# Designing a minibinder against the activator of osmoprotectant transporter ProP

The target is the activator of osmoprotectant transporter ProP from Gynuella sunshinyii: MSLVTMSESSNATVIKKKLTPEQRSKKREAAKVAVELLSEAYPEVFDLKNPRPLKIGIHESLAEDGKVSKTKIRRALSAYVRHYAYLSCLKEGAMRIDLDGSEVAPVSAEEAQHATEKVAEVEKIRQEKQQKYEQRKQAQVRRKEKEKRISQKLEALVAKSTSVKN

The starting minibinder is: SPEEEFKKYAKELPDPEEFAKKIVEKFKEKYGEEDWKEALENAIMSFIPKYLTDEDWDDKFDALFEEID

Predicted complex (target, then binder):
């Protein structure tokens, strides 16, 4: 597809302000780096392979511990809790942990229900993005096949033209 | 409380930039020019682990952090 004229349908119908594609990519990279920093500093607490719910107010514990600057704590925590793996660990009665691993408070039923709904929404969005990617990939394959058939027809026509004498 | 104000103004002001400017206005009024950034950052950071990320909150909190930075 040499010219993509279709806009993303989400942008065409929603009045909500969105970052440009370049800004969005920069934001994702910064968030990834921030989560990696936090995970390296606190591998038993900030572990996306085996996440546990975090204490409400854990940013204060992180600031007091002093391994990571307040600016980086903010960026890392915001990004970490947005991961679908973290959302998936928010089950009713699961214990929120402080920085030393101590259990401080349970996840409420309301919080767990909200997290479950958000997990379902994230999974739906991921499936839609995968479907759009596969459709674009298939359209590109069909376009290349059409171009090949056109090129083969032109070669055949040229061959016919050169074989027709006089 | 900050949580209640976030929910109230998120409902009233769907646009993230308008939401952020309104919340900053309220925090400046309550905490003053020297303290509003720290107070707002703490309020956001307390809200995040409790009420996680739907896409609407992502954009609004990004706009708030833009005002703080």
């Amino acid at each position: 597809m040499s010219l993509v004229t279709m806009s993303e349908s989400s942008n065409a119908t929603v009045i909500k302000k969105k970052l440009t594609p370049e800004q969005r990519s920069k934001k994702r990279e910064a968030a990834k780096v921030a989560v990696e920093l936090l995970s390296e500093a606190y591998p038993e607490v900030f572990d996306l392979k085996n996440p546990r719910p975090l204490k409400i107010g854990i940013h204060e514990s992180l600031a007091e511990d002093g391994k990571v600057s307040k600016t980086k704590i903010r960026r890392a925590l915001s990004a970490y809790v947005r991961h679908y793996a973290y959302l998936s660990c928010l089950k009713e009665g699961a214990m929120r942990i402080d920085l030393d691993g101590s259990e401080v408070a349970p996840v409420s039923a309301e919080e767990a229900q909200h997290a479950t709904e958000k997990v379902a929404e994230v999974e739906k969005i991921r499936q839609e993005k995968q479907q759009k990617y596969e459709q674009r990939k298939q359209a590109q394959v069909r376009r290349k096949e059409k171009e090949k058939r056109i090129s083969q027809k032109l070669e055949a026509l040229v061959a016919k033209s050169t074989s027709v004498k006089n | 409380s900050p949580e209640e104000e976030f929910k109230k103004y998120a409902k009233e002001l769907p646009d993230p930039e308008e939401f952020a400017k309104k919340i900053v206005e309220k925090f400046k009024e309550k905490y003053g020019e020297e303290d509003w950034k720290e107070a707002l950052e703490n309020a956001i950071m307390s809200f995040i682990p409790k009420y996680l990320t739907d896409e609407d909150w992502d954009d609004k909190f990004d706009a708030l952090f833009e005002e703080i930075d």

All structures and binding outcomes here are computed predictions, not experimental measurements.

## Trial 1: Lys50 to Glu, Glu55 to Asp, Ile68 to Arg

Lys50, in the binder's third helix, packs against target Ile56 and Glu111; the other two positions, in the fourth helix, make no steady contact. The predicted interaction loses strength against the parent sequence, meaning the best design so far. No reliable pose emerges, possibly because Glu50 would repel target Glu111.

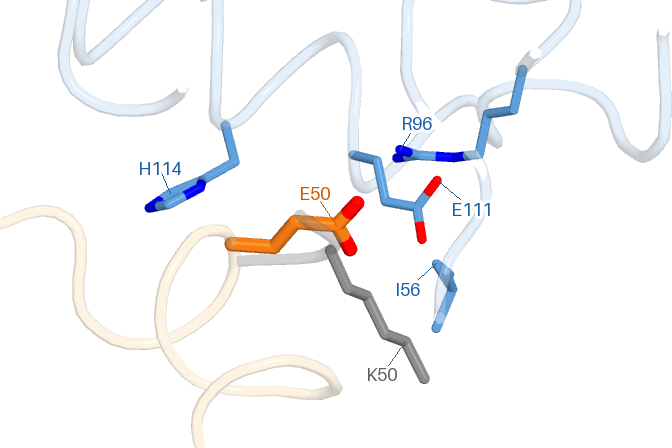
Lys50 to Glu on the parent's pose near target Ile56 and Glu111, with the old side chain gray, the new one orange and target residues blue. The close-ups each come from a single predicted structure, whose polar contacts are dashed; the text goes by what most predictions agree on, which may be fewer bonds.

## Trial 2: Pro49 to Glu, Leu52 to Gly, Asp62 to Glu

Binder Pro49, in the third helix, only grazes the target. Loop residue Leu52 packs against target Tyr86, Leu87 and Leu90, and Asp62 forms a salt bridge with target Lys27. The variant is predicted to bind far more strongly and becomes the parent.

The pose shifts, and Glu49 hydrogen-bonds to the target backbone at Gly57 and His59, to the His59 side chain and, through its own backbone, to Arg96. Glu62 keeps the bridge, while Gly52 gives up the leucine's packing. The new network plausibly drives the gain, though no substitution is tested alone.

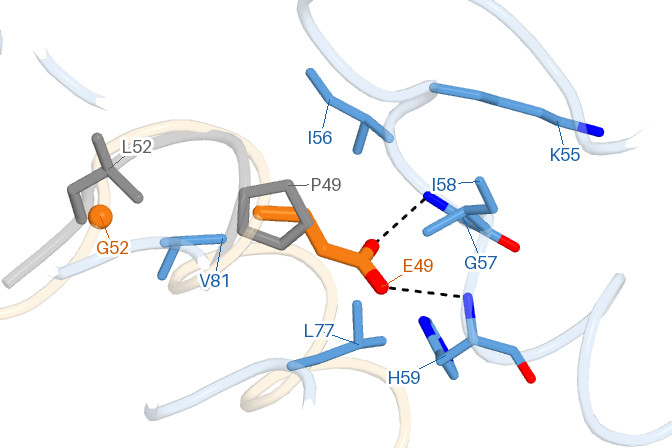
Pro49 to Glu and Leu52 to Gly, with target Gly57, His59 and Val81.

## Trial 3: Asn42 to Trp, Asp54 to Leu

Binder Asn42 hydrogen-bonds to target His59, and loop residue Asp54 pairs with target Lys118. The prediction is a much worse binder. Trp42 packs against target His59 and Glu60, and Leu54 against Leu87, Lys118 and Val122, but this apparently cannot replace the polar bonds. Binder Lys7 also loses its bridge to target Glu110.

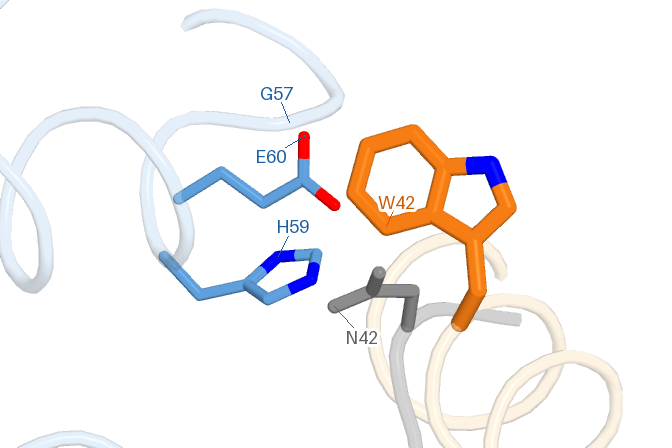
Asn42 to Trp beside target His59 and Glu60.

## Trial 4: Asp15 to Ser, Asp58 to Asn

Binder Asp15 lies in a loop without steady contact; Asp58, in the fourth helix, bridges to target Arg82. The modelled interaction gains strength, and both substitutions are carried forward. Asn58 merely brushes the target, but binder Ile48 gains packing on target Val81, and Tyr51 on target Glu111. Better seating elsewhere may outweigh the lost bridge.

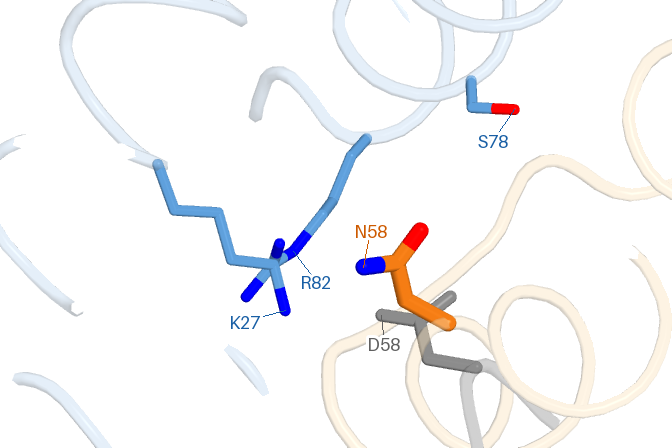
Asp58 to Asn near target Lys27, Ser78 and Arg82.

## Trial 5: Lys50 to His, Tyr51 to Arg, Asn58 to Asp

Binder Lys50 lies against target Ile56 and Glu111, while Tyr51 hydrogen-bonds to target Glu110 and packs against Glu111 and His114. Asn58 makes only glancing contact. This variant is expected to bind far more weakly and has no dependable pose. Arginine could complement the nearby acids, but the fit of the original lysine and tyrosine may matter more.

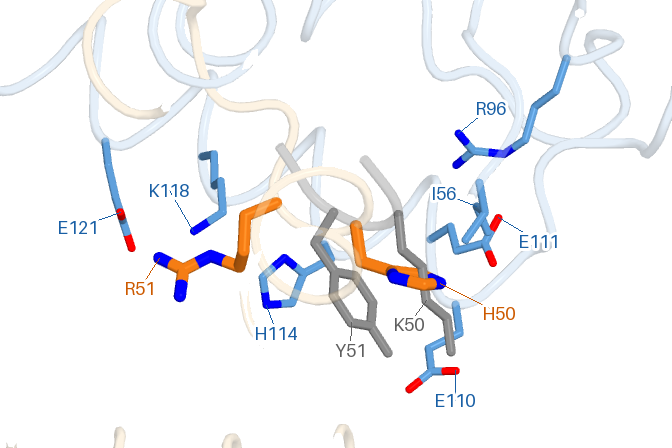
Tyr51 to Arg and Lys50 to His on the parent's pose, near target Glu110, Glu111 and His114.

## Trial 6: Pro16 to Val, Lys50 to Arg, Asp54 to Glu

Binder Pro16 has no steady contact, Lys50 touches target Ile56 and Glu111, and Asp54 bridges to target Lys118 while lying near Glu121. The computed result is a worse binder. Arg50 keeps the packing and adds a bridge to Glu111, Glu54 turns to target Arg82, and binder Asp56 takes over Lys118. These favorable-looking contacts do not explain the loss.

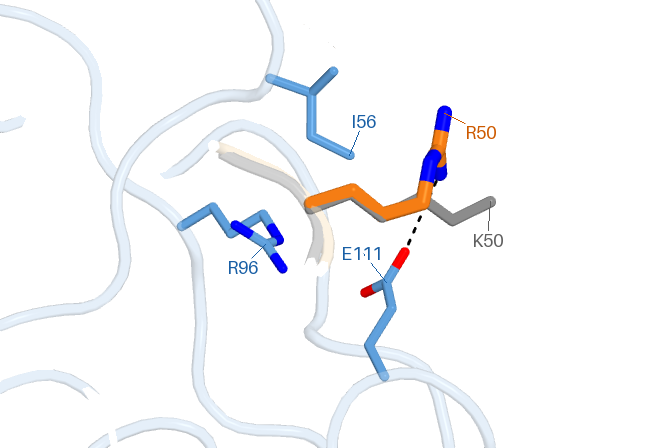
Lys50 to Arg with target Ile56, Arg96 and Glu111.

## Trial 7: Pro14 to Gln, Met45 to Gln, Asp56 to Gln

Met45, in the binder's third helix, packs against target His59, Arg74 and Leu77; the other positions lack steady contacts. Predicted binding falls sharply. Gln45 still reaches His59 and Arg74 but loses Leu77, suggesting that a polar amide suits this hydrophobic spot poorly.

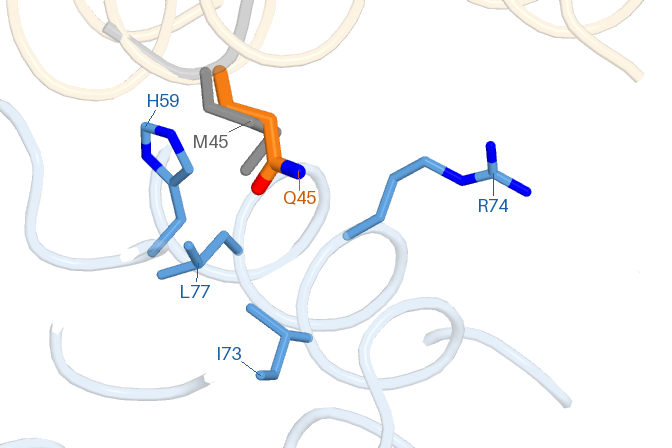
Met45 to Gln among target His59, Arg74 and Leu77.

## Trial 8: Glu3 to Lys, Glu41 to Asp, Thr53 to Pro

Binder Glu3 sits near the like-charged target Glu110, Glu41 grazes target Arg74, and loop residue Thr53 packs against target Arg82. The variant is a weaker binder in the prediction. Lys3 bridges to Glu110, Asp41 bridges to Arg74, and Pro53 touches target Val81 and Arg82. However, the pose shifts and binder Ile48 leaves target Ser78 and Val81, which may cost more than the bridges return.

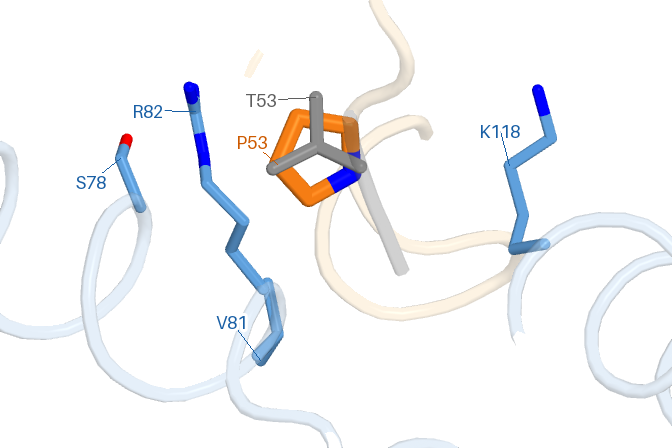
Thr53 to Pro beside target Val81 and Arg82.

## Trial 9: Glu49 to Tyr, Asn58 to Thr, Asp59 to Asn

Binder Glu49 holds the hydrogen bonds to target Gly57 and His59, while Asn58 and Asp59 barely reach the target. A much worse binder is predicted, with no trustworthy pose. A bulky tyrosine probably cannot mimic a carboxylate accepting hydrogen bonds from the backbone.

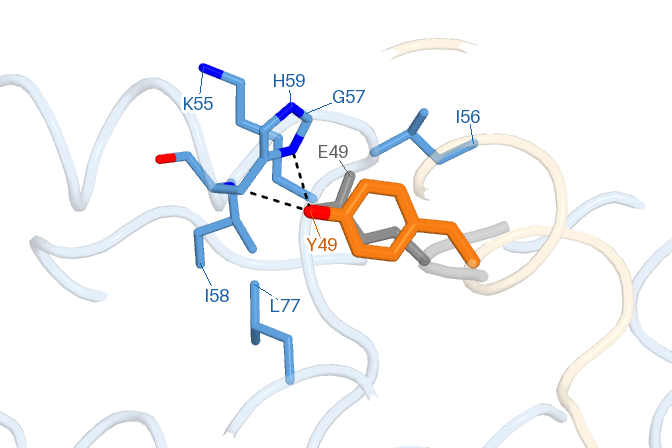
Glu49 to Tyr near target Gly57, Ile58 and His59.

## Trial 10: Glu3 to Asp, Asn42 to Met, Glu49 to Asp

Binder Glu3 lies near target Glu110, and both Asn42 and Glu49 hydrogen-bond to target His59. The computed interaction weakens greatly, leaving the pose uncertain. Aspartate keeps the charge at 49 but may be too short, and methionine lacks the amide of Asn42; either could be responsible.

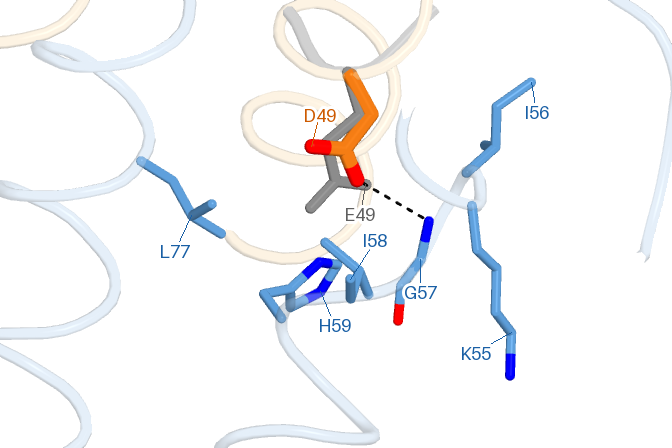
Glu49 to Asp near target Gly57, Ile58 and His59.

## Trial 11: Lys26 to Glu, Asn58 to Asp, Glu62 to Asp

Binder Lys26 has no steady contact, Asn58 skims target Arg82, and Glu62 bridges to target Lys27. The variant is predicted to bind more weakly. Asp58 restores the Arg82 bridge and Asp62 keeps Lys27, so the contacts give no clear reason. As in trial 4, the design with a bridge from position 58 fares worse.

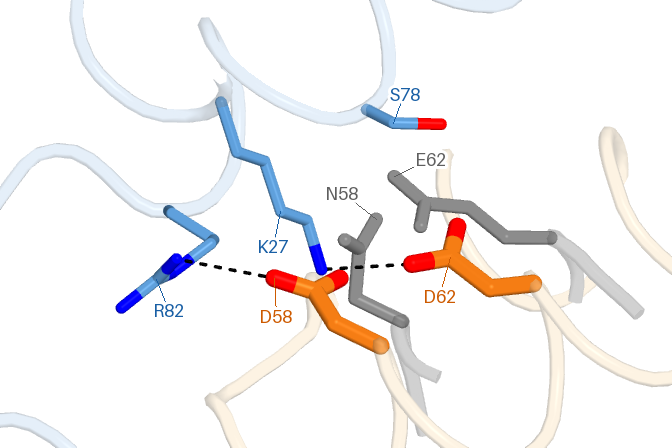
Asn58 to Asp and Glu62 to Asp, with target Lys27 and Arg82.

## Trial 12: Glu49 to Tyr, Lys50 to Thr, Tyr51 to Lys

These consecutive binder residues span the target from Ile56 and His59 to Glu110, Glu111 and His114. The expected result is a far worse binder, without a reliable pose. Replacing them together probably removes too much hydrogen bonding and packing.

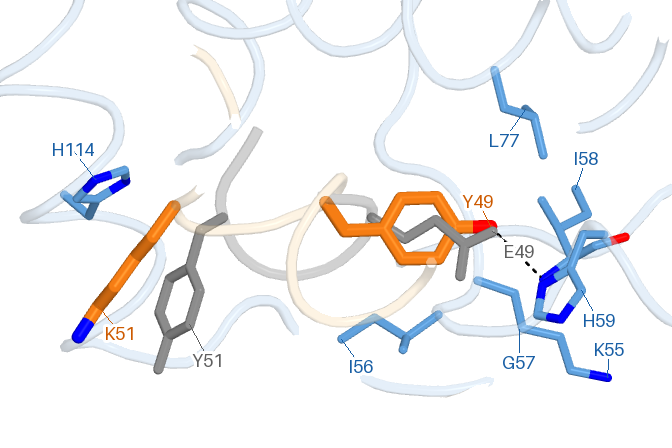
Glu49 to Tyr and Tyr51 to Lys, with target Gly57, His59 and His114.

## Trial 13: Glu5 to Leu, Ala10 to Met, Asp56 to Glu

Glu5 and Ala10, in the binder's first helix, and Asp56, in its fourth, make no steady contact. The predicted interaction strengthens, and this variant becomes the parent. The new residues also lack steady contacts. Leucine and glutamate favor helices, so a better-stabilized fold is possible, but the interface offers no explanation.

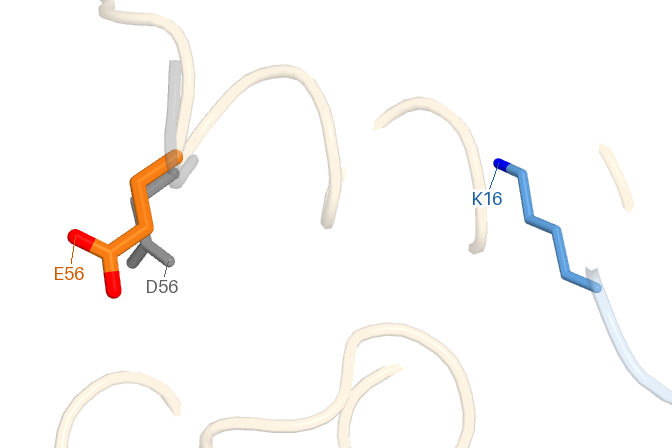
Asp56 to Glu, with target Lys16.

## Trial 14: Tyr9 to Phe, Lys60 to Gln

Neither binder residue, in the first and fourth helices respectively, touches the target steadily. The variant is modelled as a far weaker binder. The replacements make no steady contact either, yet the pose shifts. Binder Ile48 and Thr53 lose target Val81, while other contacts form, including a bridge from Asp54 to target Lys118. The effect is presumably indirect.

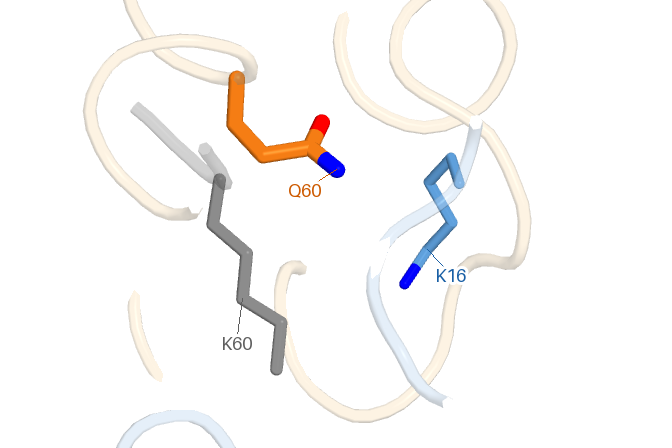
Lys60 to Gln, with target Lys16.

## Trial 15: Lys50 to Asp, Gly52 to Trp, Asn58 to Tyr

Binder Lys50 packs against target Ile56 and Glu111, Gly52 lightly touches target Val81, Leu87, Leu90 and Lys118, and Asn58 grazes target Ser78 and Arg82. The prediction is a much worse binder with an unresolved pose. Asp50 may repel Glu111, and tryptophan may not fit where glycine sits.

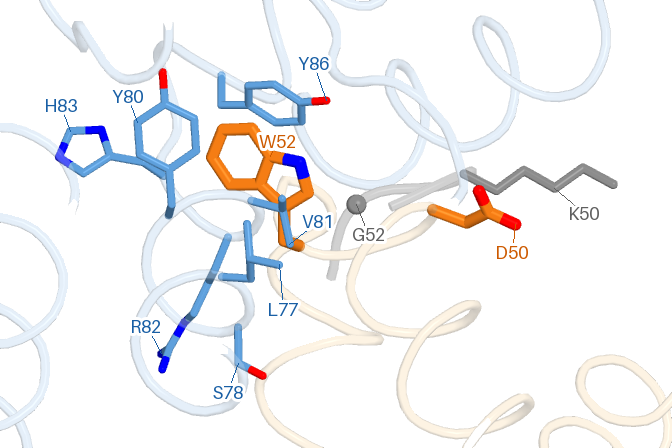
Lys50 to Asp and Gly52 to Trp on the parent's pose, near target Val81, Arg82 and Tyr86.

## Trial 16: Asp54 to Leu, Phe65 to Lys

Binder Asp54 rests against target Lys118, and Phe65, in the fourth helix, against target Arg74. The modelled interaction loses much of its strength. Neither replacement holds a contact, the pose shifts, and binder Glu55 loses its bridge to target Arg82. Lys65 may be repelled by Arg74, although Leu54 also accompanied the large loss in trial 3.

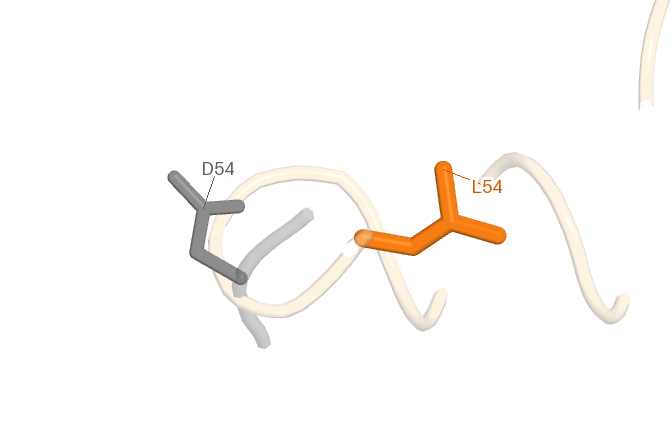
Asp54 to Leu, with the parent binder laid onto the variant's pose.

## Trial 17: Glu3 to Asp, Asp35 to Gly

Binder Glu3 sits near target Glu110, and loop residue Asp35 has no steady contact. The variant is predicted to bind about equally well, and the parent is kept. Asp3 no longer lies close to Glu110, suggesting that this like-charge pairing costs little.

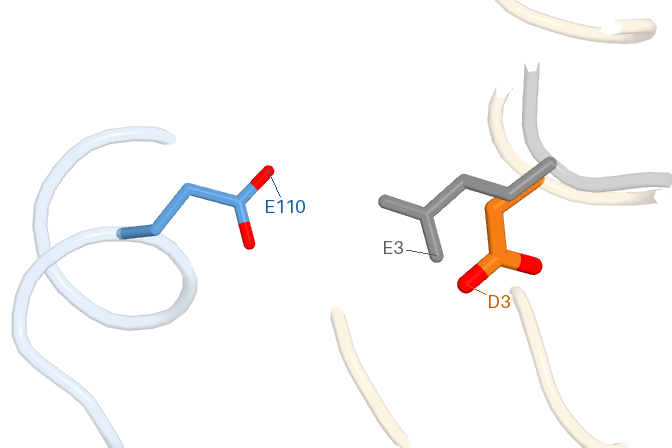
Glu3 to Asp, with target Glu110.

## Trial 18: Glu17 to Asp, Ser46 to Ala, Glu62 to Met

Binder Glu17 grazes target Lys16, Ser46 grazes target Ile56 and His59, and Glu62 bridges to target Lys27. A worse binder is predicted. Asp17 loses contact and Ala46 changes little. Uncharged Met62 cannot keep the bridge, and binder Glu55 loses its bridge to target Arg82; these losses are the likeliest cause.

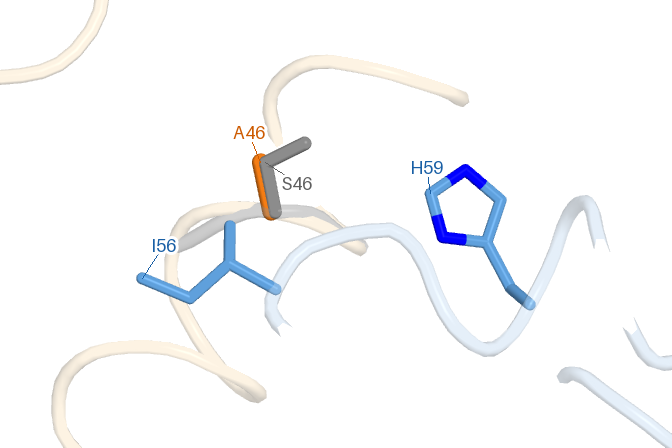
Ser46 to Ala beside target Ile56 and His59.

## The final design

The best design comes from trial 13 and retains the substitutions of trials 2 and 4. It is predicted to bind far better than the start, with a confidently modelled interface: SPEELFKKYMKELPSPEEFAKKIVEKFKEKYGEEDWKEALENAIMSFIEKYGTDEEWNDKFEALFEEID

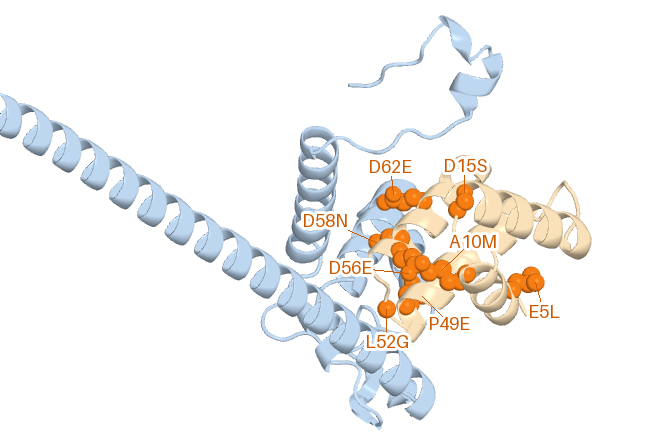
The final complex, with the target pale blue, the binder pale orange and side chains that differ from the start as orange spheres.

## What this target wants

The predictions favor an interface built around the binder's third helix, although the evidence comes from combined substitutions. Glu49 supplies a long acidic side chain for the target backbone at Gly57 and His59, with Asn42 also hydrogen-bonding to His59. Hydrophobic Met45 and Ile48 cover target Leu77 and Val81. Lys50 and aromatic Tyr51 fit against target Ile56, Glu110, Glu111 and His114, followed by a small residue at 52.

Around this core, the models favor binder acids facing target bases: Glu41 and Asp69 at Arg74, Asp54 at Lys118, Glu55 at Arg82, and Glu62 at Lys27. Binder Phe65 adds packing on Arg74, and neutral Asn58 suffices near Arg82.

The predictions argue against shortening or enlarging Glu49, placing an acid at 50, making 45 polar or putting leucine at 54. Extra salt bridges do not guarantee better predicted binding, and residues outside the interface cannot be assumed safe to change.